# Editing a minibinder against a Xaa-Pro dipeptidyl-peptidase C-terminal domain-containing protein

The target was a Xaa-Pro dipeptidyl-peptidase C-terminal domain-containing protein from Mycosphaerellaceae.

Target sequence: MSTKAEIKVTFSLTNTIYRRSAQLSEQPKMIVTTTLISPPTLAVELRGETDSGTILESGFRMEHFEFFDLTTSTMLKHSLFPGTCDPRESVGQWGVVELHSSKALVTSQQLEDMSPLADPIRDLKAGHEYRLRLKSQRIPGYAMSMAELFGEKQYVDVRNLPETVVVELKSDDEVILAVED

Starting binder: MKLSKKTGGKILENFRKTPIKGVPAEELRKALKWVKAMLDLVVLASENGEDVKEALKEIKITKRRKEKLREILERFPYKEEAKILLEILDMVEV

Backbone model:
């Protein structure tokens, strides 16, 4: 029987109105809060299966969310991005985050910084409203501390990783983003 | 400038796996998306015989983020690779 971690994910915007010309402090910042309910301690890989990372990292991206254009009833598409080869042969310490049931993990990112490419930000159109939802992800976790997972090593070969627990990153939250000039 | 897929991939791997003294891990994780985008675009342009500077116009970066990335890259311990990344960053327009 597979063990599954119990996790609650919520997200919000500090400002639901996006004006490109506004000062940075007035522009939206996405805030993601991840709360571990069980087990008491969990080590979670940040990259997930998709190589695009997860919402657990401070560098989460626009592609972790659905942006539904309510004005046109269409889903905003991610830009196709060519990649380098990136095989996972080992897990390193800074590619893992430790969650504790006693303290939520909060990650945040300026909306403008959520994509390194102009196209996804450019595709947010003035006068439109977008419904944001978190895309669900399943990733491996380890029901132990980072100290237990790594010991004194910086890296663990993937062949030596302990048995995983299922970590499902999902949320029922919705946020409406209004885009203005 | 030209960059092979093998060299670009190695630079990216080294950046992903290497702590940088004086730089919080959180900031490295944020910076990674720009480093990856820059390397991927330069490699693609090099493979296609295209102008690298024109390819890099696809990068969206604020002045503040560019300055922060420069500071991080100046501290990157692989000095030849840091020089390559800084040269690329200088071609990226705000």
């Amino acid at each position: 029987m597979s063990t599954k971690a119990e996790i609650k994910v919520t997200f919000s915007l500090t400002n639901t109105i996006y004006r490109r010309s506004a000062q940075l402090s007035e522009q939206p910042k996405m805030i993601v809060t991840t709360t571990l309910i069980s087990p008491p301690t969990l080590a979670v890989e940040l990259r997930g299966e998709t190589d695009s990372g997860t919402i657990l990292e401070s560098g989460f991206r626009m592609e972790h969310f659905e942006f539904f254009d309510l004005t046109t009833s269409t889903m905003l598409k991610h830009s196709l991005f060519p990649g380098t080869c990136d095989p996972r042969e080992s897990v390193g310490q800074w590619g893992v985050v430790e969650l504790h049931s006693s303290k939520a993990l909060v990650t945040s990112q300026q909306l403008e910084d959520m994509s390194p490419l102009a196209d996804p930000i450019r595709d947010l159109k003035a006068g439109h409203e977008y419904r944001l939802r978190l895309k669900s992800q399943r990733i491996p976790g380890y029901a132990m501390s980072m100290a237990e997972l790594f010991g004194e090593k910086q890296y663990v070969d993937v062949r030596n990783l302990p048995e995983t627990v299922v970590v499902e990153l999902k949320s029922d939250d919705e946020v409406i983003l209004a885009v203005e000039d | 400038m030209k960059l092979s897929k093998k060299t670009g991939g190695k630079i990216l791997e080294n950046f992903r796996k290497t702590p940088i003294k004086g730089v919080p891990a959180e900031e490295l994780r944020k910076a990674l998306k720009w480093v990856k985008a820059m390397l991927d675009l330069v490699v693609l342009a090099s493979e296609n015989g295209e102008d690298v500077k024109e390819a890099l116009k696809e990068i969206k970066i604020t002045k503040r983020r560019k300055e922060k990335l420069r500071e991080i890259l100046e501290r990157f311990p692989y000095k030849e690779e840091a020089k390559i990344l800084l040269e690329i960053l200088d071609m990226v327009e705000v």

All structures and binding outcomes here are computer predictions, not measurements.

## E26T

Binder E26, in helix 2, lay against target S58 and hydrogen-bonded to it through its backbone. For predicted binding, E26T was highly beneficial, and this variant replaced the start as the reference, the design on which further edits were made.

T26 kept the backbone bond. In binder helix 1, E13 gained a hydrogen bond to target S90, though it also neared the like-charged E89, and F15 met target W94. A small, uncharged residue may sit more easily by this loop, which includes the acidic E57, but the local contacts hardly explain so large a gain.

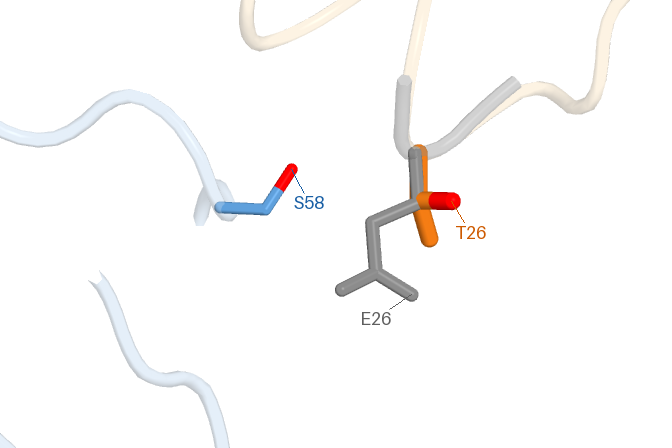
E26T beside target S58, with the old side chain in gray, the new one in orange and target residues in blue. The close-ups each come from a single predicted structure, whose polar contacts are dashed; only those that persist from model to model count as bonds in the text.

## G9M + I59Q

Binder G9, in helix 1, grazed target C85, while loop residue I59 just reached target P116, L117 and A118. Relative to the reference, predicted binding deteriorated sharply with G9M + I59Q.

No reliable binding arrangement emerged. Methionine may need room that glycine left free, or glutamine may disturb a loop that relied on a hydrophobic residue. The pair cannot separate these possibilities.

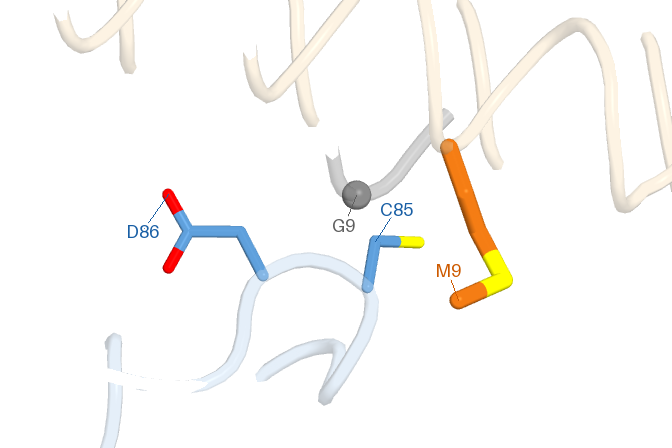
G9M with target C85 and D86.

## L32V + E58K

Binder L32, in helix 2, rested on target W94, and E58, in helix 3, formed a backbone-to-backbone hydrogen bond with target A118. Under L32V + E58K, computed affinity went down steeply.

The complex could not be modelled with confidence. Valine is shorter and less helix-friendly than leucine, so it may have served W94 poorly, but the charge reversal at 58 could also have contributed.

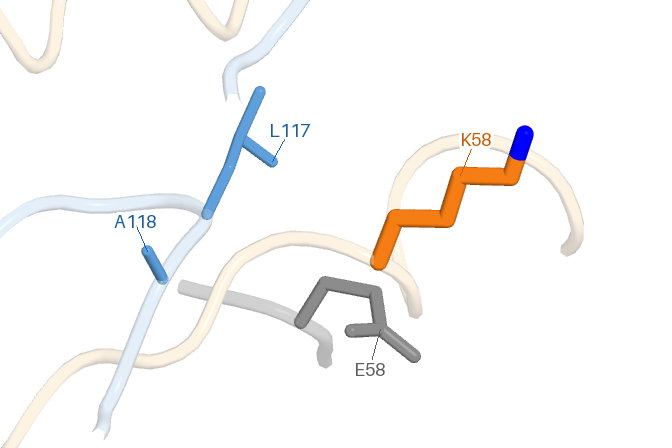
E58K near target L117 and A118.

## L12Y

Binder L12, in helix 1, had no consistent contact with the target. Placed in the reference, L12Y shifted predicted binding unfavorably.

Y12 reached target C85, and binder K30 bonded to the backbone of target S108. However, the binder lost its E13 bond to target S90 and its F15 contact with target W94. The larger ring probably nudged helix 1 away from more useful interactions.

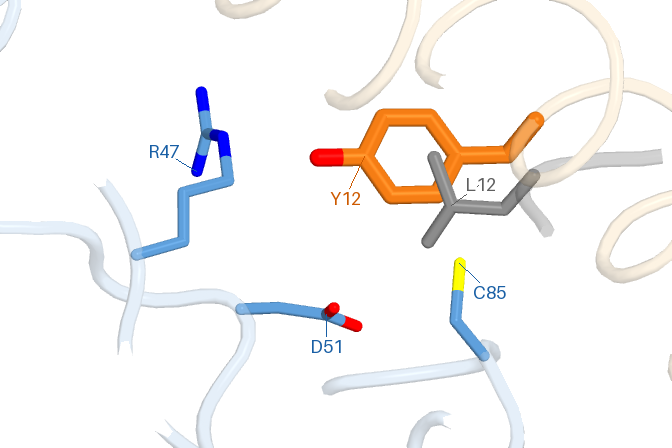
L12Y with target R47, D51 and C85.

## K30H + K33D

In binder helix 2, K30 leaned on target S58. K33 lay against target G59 and P116 and hydrogen-bonded to Q109 and the backbones of G59 and D113. Against the reference, the K30H + K33D variant lost heavily on predicted affinity.

It had no dependable placement on the target. Aspartate lacks lysine's reach, cannot donate bonds to backbone carbonyls and would bring negative charge toward target D113. That makes K33D a plausible cause, although K30H was not tested separately.

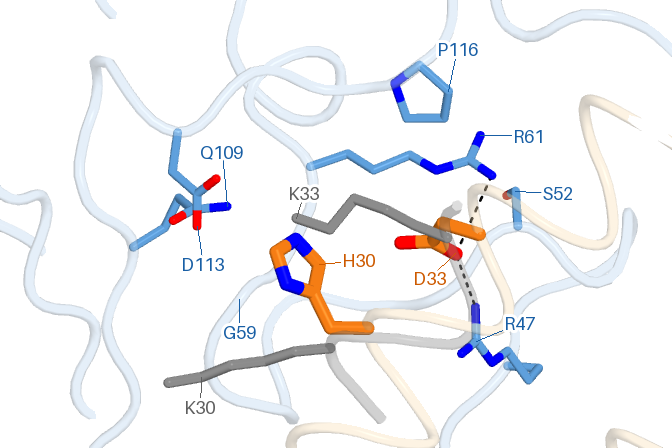
K30H + K33D among target residues including G59, R61, Q109, D113 and P116.

## L28Y

Binder L28, in helix 2, was another of the residues touching target W94. As far as modelled binding went, L28Y was severely detrimental.

The prediction yielded no convincing complex. The space beside the tryptophan likely suits a flexible aliphatic side chain better than a larger, rigid ring with a hydroxyl.

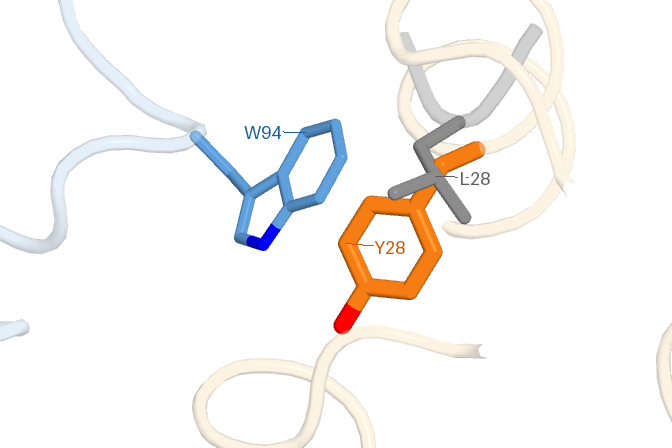
L28Y next to target W94.

## I59F

Binder I59 made only glancing contact with target P116, L117 and A118. With I59F, predicted binding deteriorated greatly from the reference.

Again the binder's position was uncertain. Since both this aromatic replacement and the earlier variant containing glutamine fared badly, isoleucine's particular shape may hold the loop in place. Its faint target contacts alone do not explain the result.

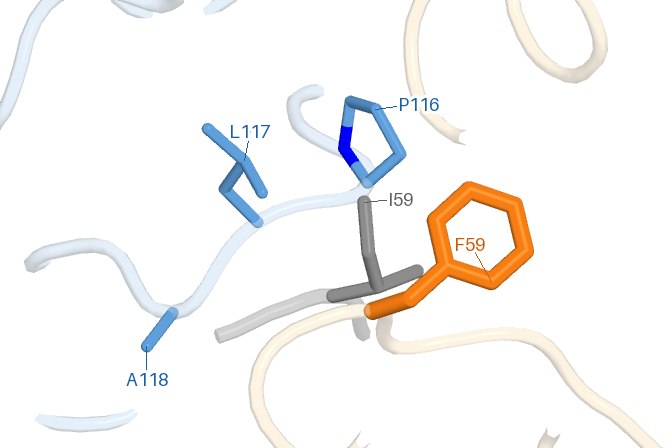
I59F with target P116, L117 and A118.

## E58K + K60G

Binder E58 and loop residue K60 formed backbone-to-backbone bonds with target A118 and P116, respectively. K60 also touched target L117 and A118 and bonded to the backbone of E112. Under E58K + K60G, predicted affinity went up, and the variant became the reference.

Both backbone-to-backbone bonds survived, while the other contacts of position 60 disappeared. Binder R64 gained a salt bridge to target E112, and binder K36 left target D51. Glycine may let the loop settle, and lysine may suit the nearby target D119, but neither edit can be credited alone. Lysine's acceptability here does cast more suspicion on L32V in the earlier pair.

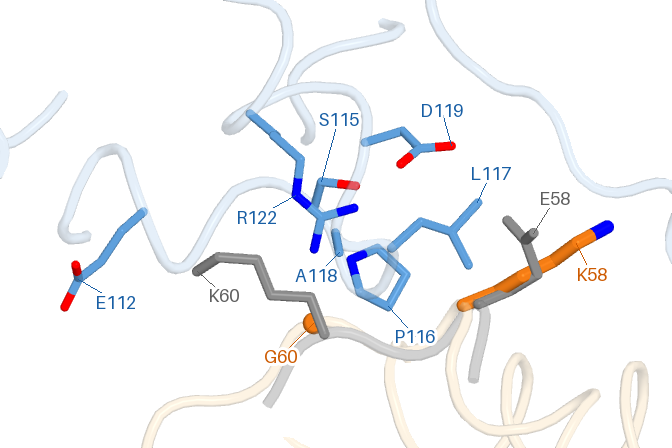
E58K + K60G along target S115 to D119, with E112 and R122.

## R29Q

Binder R29, in helix 2, contacted target L46 and W94 and hydrogen-bonded to the backbones of W94 and V96. R29Q shifted predicted binding favorably and was carried forward into the reference.

Q29 gave up the V96 bond but kept the interactions with L46 and W94. It also nestled against target S58, bonding to both its side chain and its backbone. A shorter amide that can donate and accept hydrogen bonds seems well suited to bridging these two target loops.

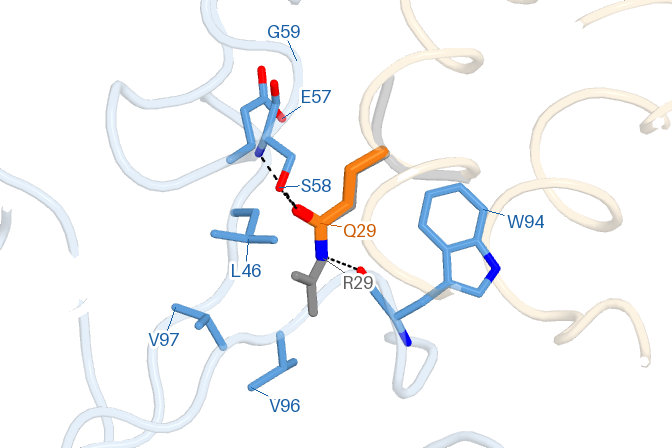
R29Q among target residues including L46, S58, W94 and V96.

## K36Y + L39W

In binder helix 2, K36 formed a salt bridge with target D86, and L39 brushed target C85. Against the reference, K36Y + L39W lost on computed affinity.

Y36 touched target F81 and bonded to the backbone of P82, while W39 found no lasting partner. Some contacts appeared elsewhere, but binder K5 left target T84 and binder L12 left target D86. Losing the salt bridge may have outweighed the gains, though the added bulk at 39 could share the blame.

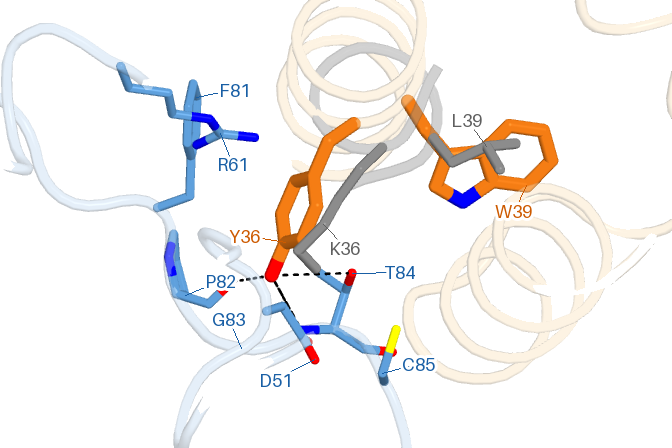
K36Y + L39W near target D51, R61 and F81 to C85.

## I20A + W34Y

Binder loop residue I20 had no regular target contact, whereas W34, in helix 2, covered target D113 and P116. For predicted binding, I20A + W34Y was strongly detrimental.

A20 stayed off the target, and Y34 retained only P116. Contacts also shifted around the binder's first loop, where T18 lost its backbone bond to target W94 and R16 gained one. The smaller ring may have covered too little, or trimming I20 may have loosened the binder's own packing.

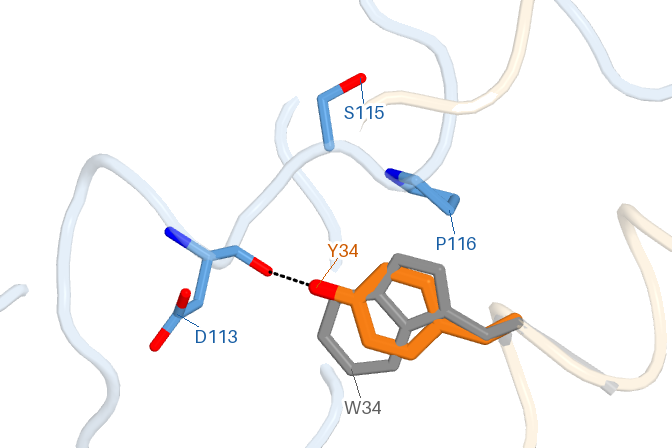
W34Y with target D113, S115 and P116.

## W34I

This variant changed only binder W34, the ring lying over target D113 and P116. Relative to the reference, modelled binding deteriorated drastically with W34I.

I34 lost D113 and scarcely reached P116. Binder K33 gained a salt bridge to target E57 but approached the positive R61, and binder E13 lost its bond to the backbone of target S90. Together with the tyrosine variant, this suggests that tryptophan's broad, flat face matters more than hydrophobicity alone.

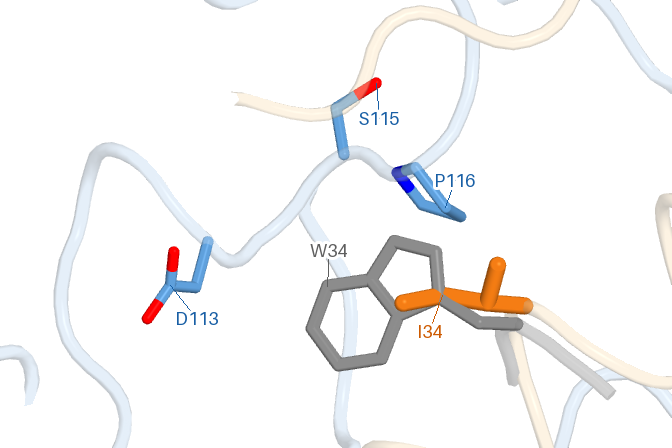
W34I with target D113, S115 and P116.

## Q29M + K30L

Binder Q29 linked target S58 and W94 through hydrogen bonds and touched L46, while K30 lay along target S58 and G59. Under Q29M + K30L, predicted affinity fell a long way.

M29 touched target E57 and W94 without hydrogen bonds, and L30 moved to target Q109. Neither contacted S58, and binder E13 lost its bonds to target S90. The loss fits a need for polar side chains here, though the two edits were not separated.

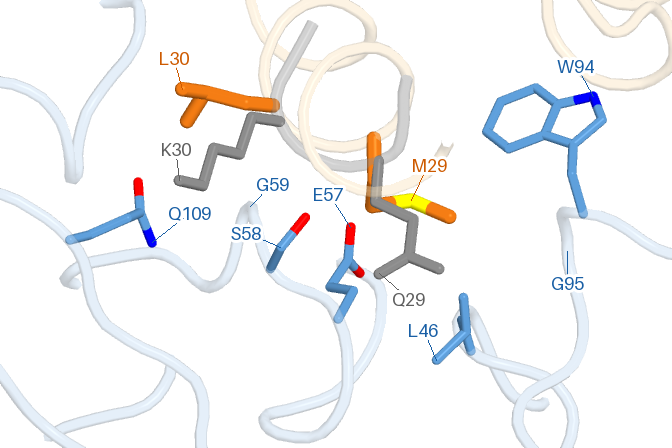
Q29M + K30L with target residues including E57, S58, G59, W94 and Q109.

## G8A

Binder G8, in helix 1, was in marginal contact with target C85. G8A left predicted binding about where it was, and the reference kept its glycine.

A8 made no persistent target contact. The position appears peripheral enough for an extra methyl group to matter little.

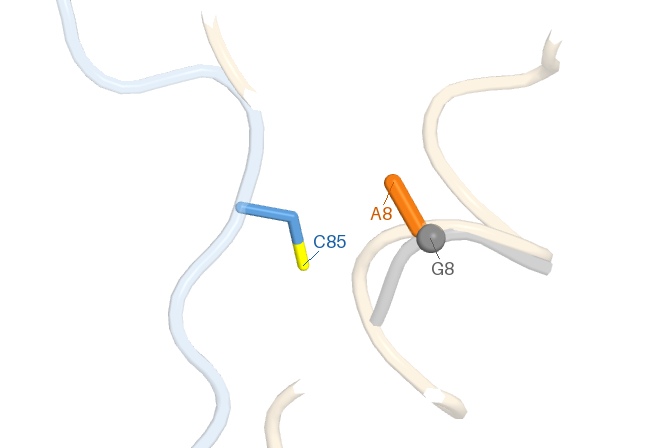
G8A near target C85.

## P19A

Binder loop residue P19 sat against target Q154. The P19A variant roughly tied with the reference on predicted affinity and was not kept.

A19 lost Q154 and only skimmed target W94. Apparently neither that contact nor proline's rigidity was essential.

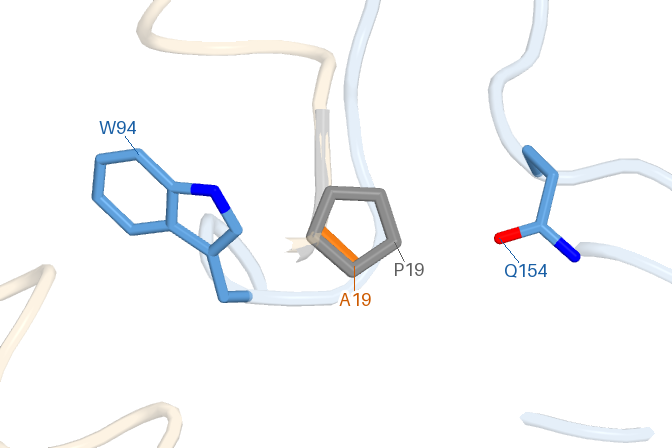
P19A with target W94 and Q154.

## D40T + G60T

Binder D40, in helix 2, touched target F81 and hydrogen-bonded to T84 and the backbone of C85. Binder G60 held its backbone bond to target P116. As far as computed binding went, D40T + G60T was very detrimental.

T40 contacted target P82 and T84 but lost the hydrogen bonds. T60 kept its backbone bond and added contact with target L117 and A118. Binder E13 and R16 formed salt bridges to target R47 and D51, respectively, while E13 lost its bond to the S90 backbone. Losing aspartate's bonds or stiffening the loop could each explain the drop.

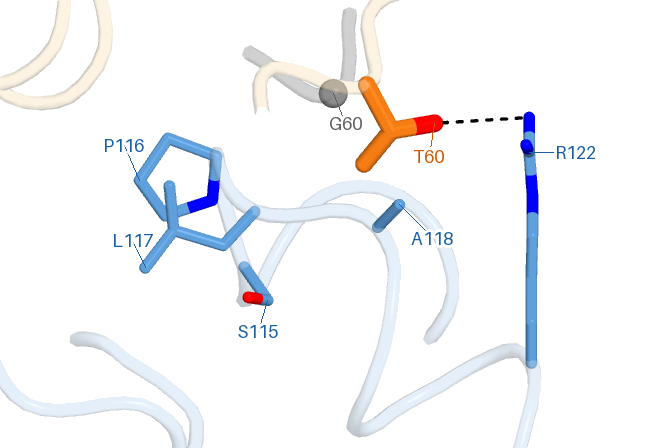
G60T along target S115 to A118, with R122.

## What the predictions favor for this target

The best design carried E26T + R29Q + E58K + K60G. It was predicted to bind far better than the start, with a confidently modelled interface.

Final binder: MKLSKKTGGKILENFRKTPIKGVPATELQKALKWVKAMLDLVVLASENGEDVKEALKKIGITKRRKEKLREILERFPYKEEAKILLEILDMVEV

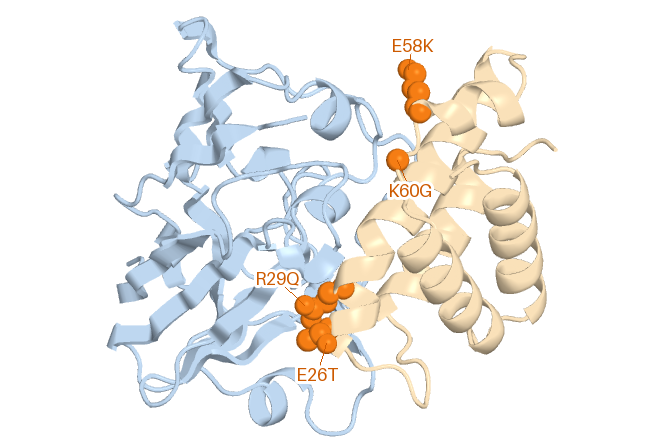
The final complex, with the target in pale blue, the binder in pale orange and side chains that differ from the start as orange spheres.

Binder helix 2 carried much of the interface. Around target W94, the predictions favor leucine at binder 28 and probably 32, with F15 alongside. At target S58, they favor uncharged polar residues, threonine at 26 and glutamine at 29. Over target D113 and P116, they favor tryptophan at 34.

On the less direct evidence of paired edits, they also favor keeping binder K30 and K33, K36 opposite target D86, and D40 bonded to target T84 and C85. Near target P116 to A118, the preferred binder segment was K58, I59 and G60, with backbone bonds on either side of the isoleucine and R64 pairing with target E112 and D113.

Binder positions 8 and 19 tolerated alanine. The predictions argue against aromatic replacements at 12, 28 and 59, a smaller residue at 34, and giving up hydrogen bonds or salt bridges along helix 2 for greasier contacts.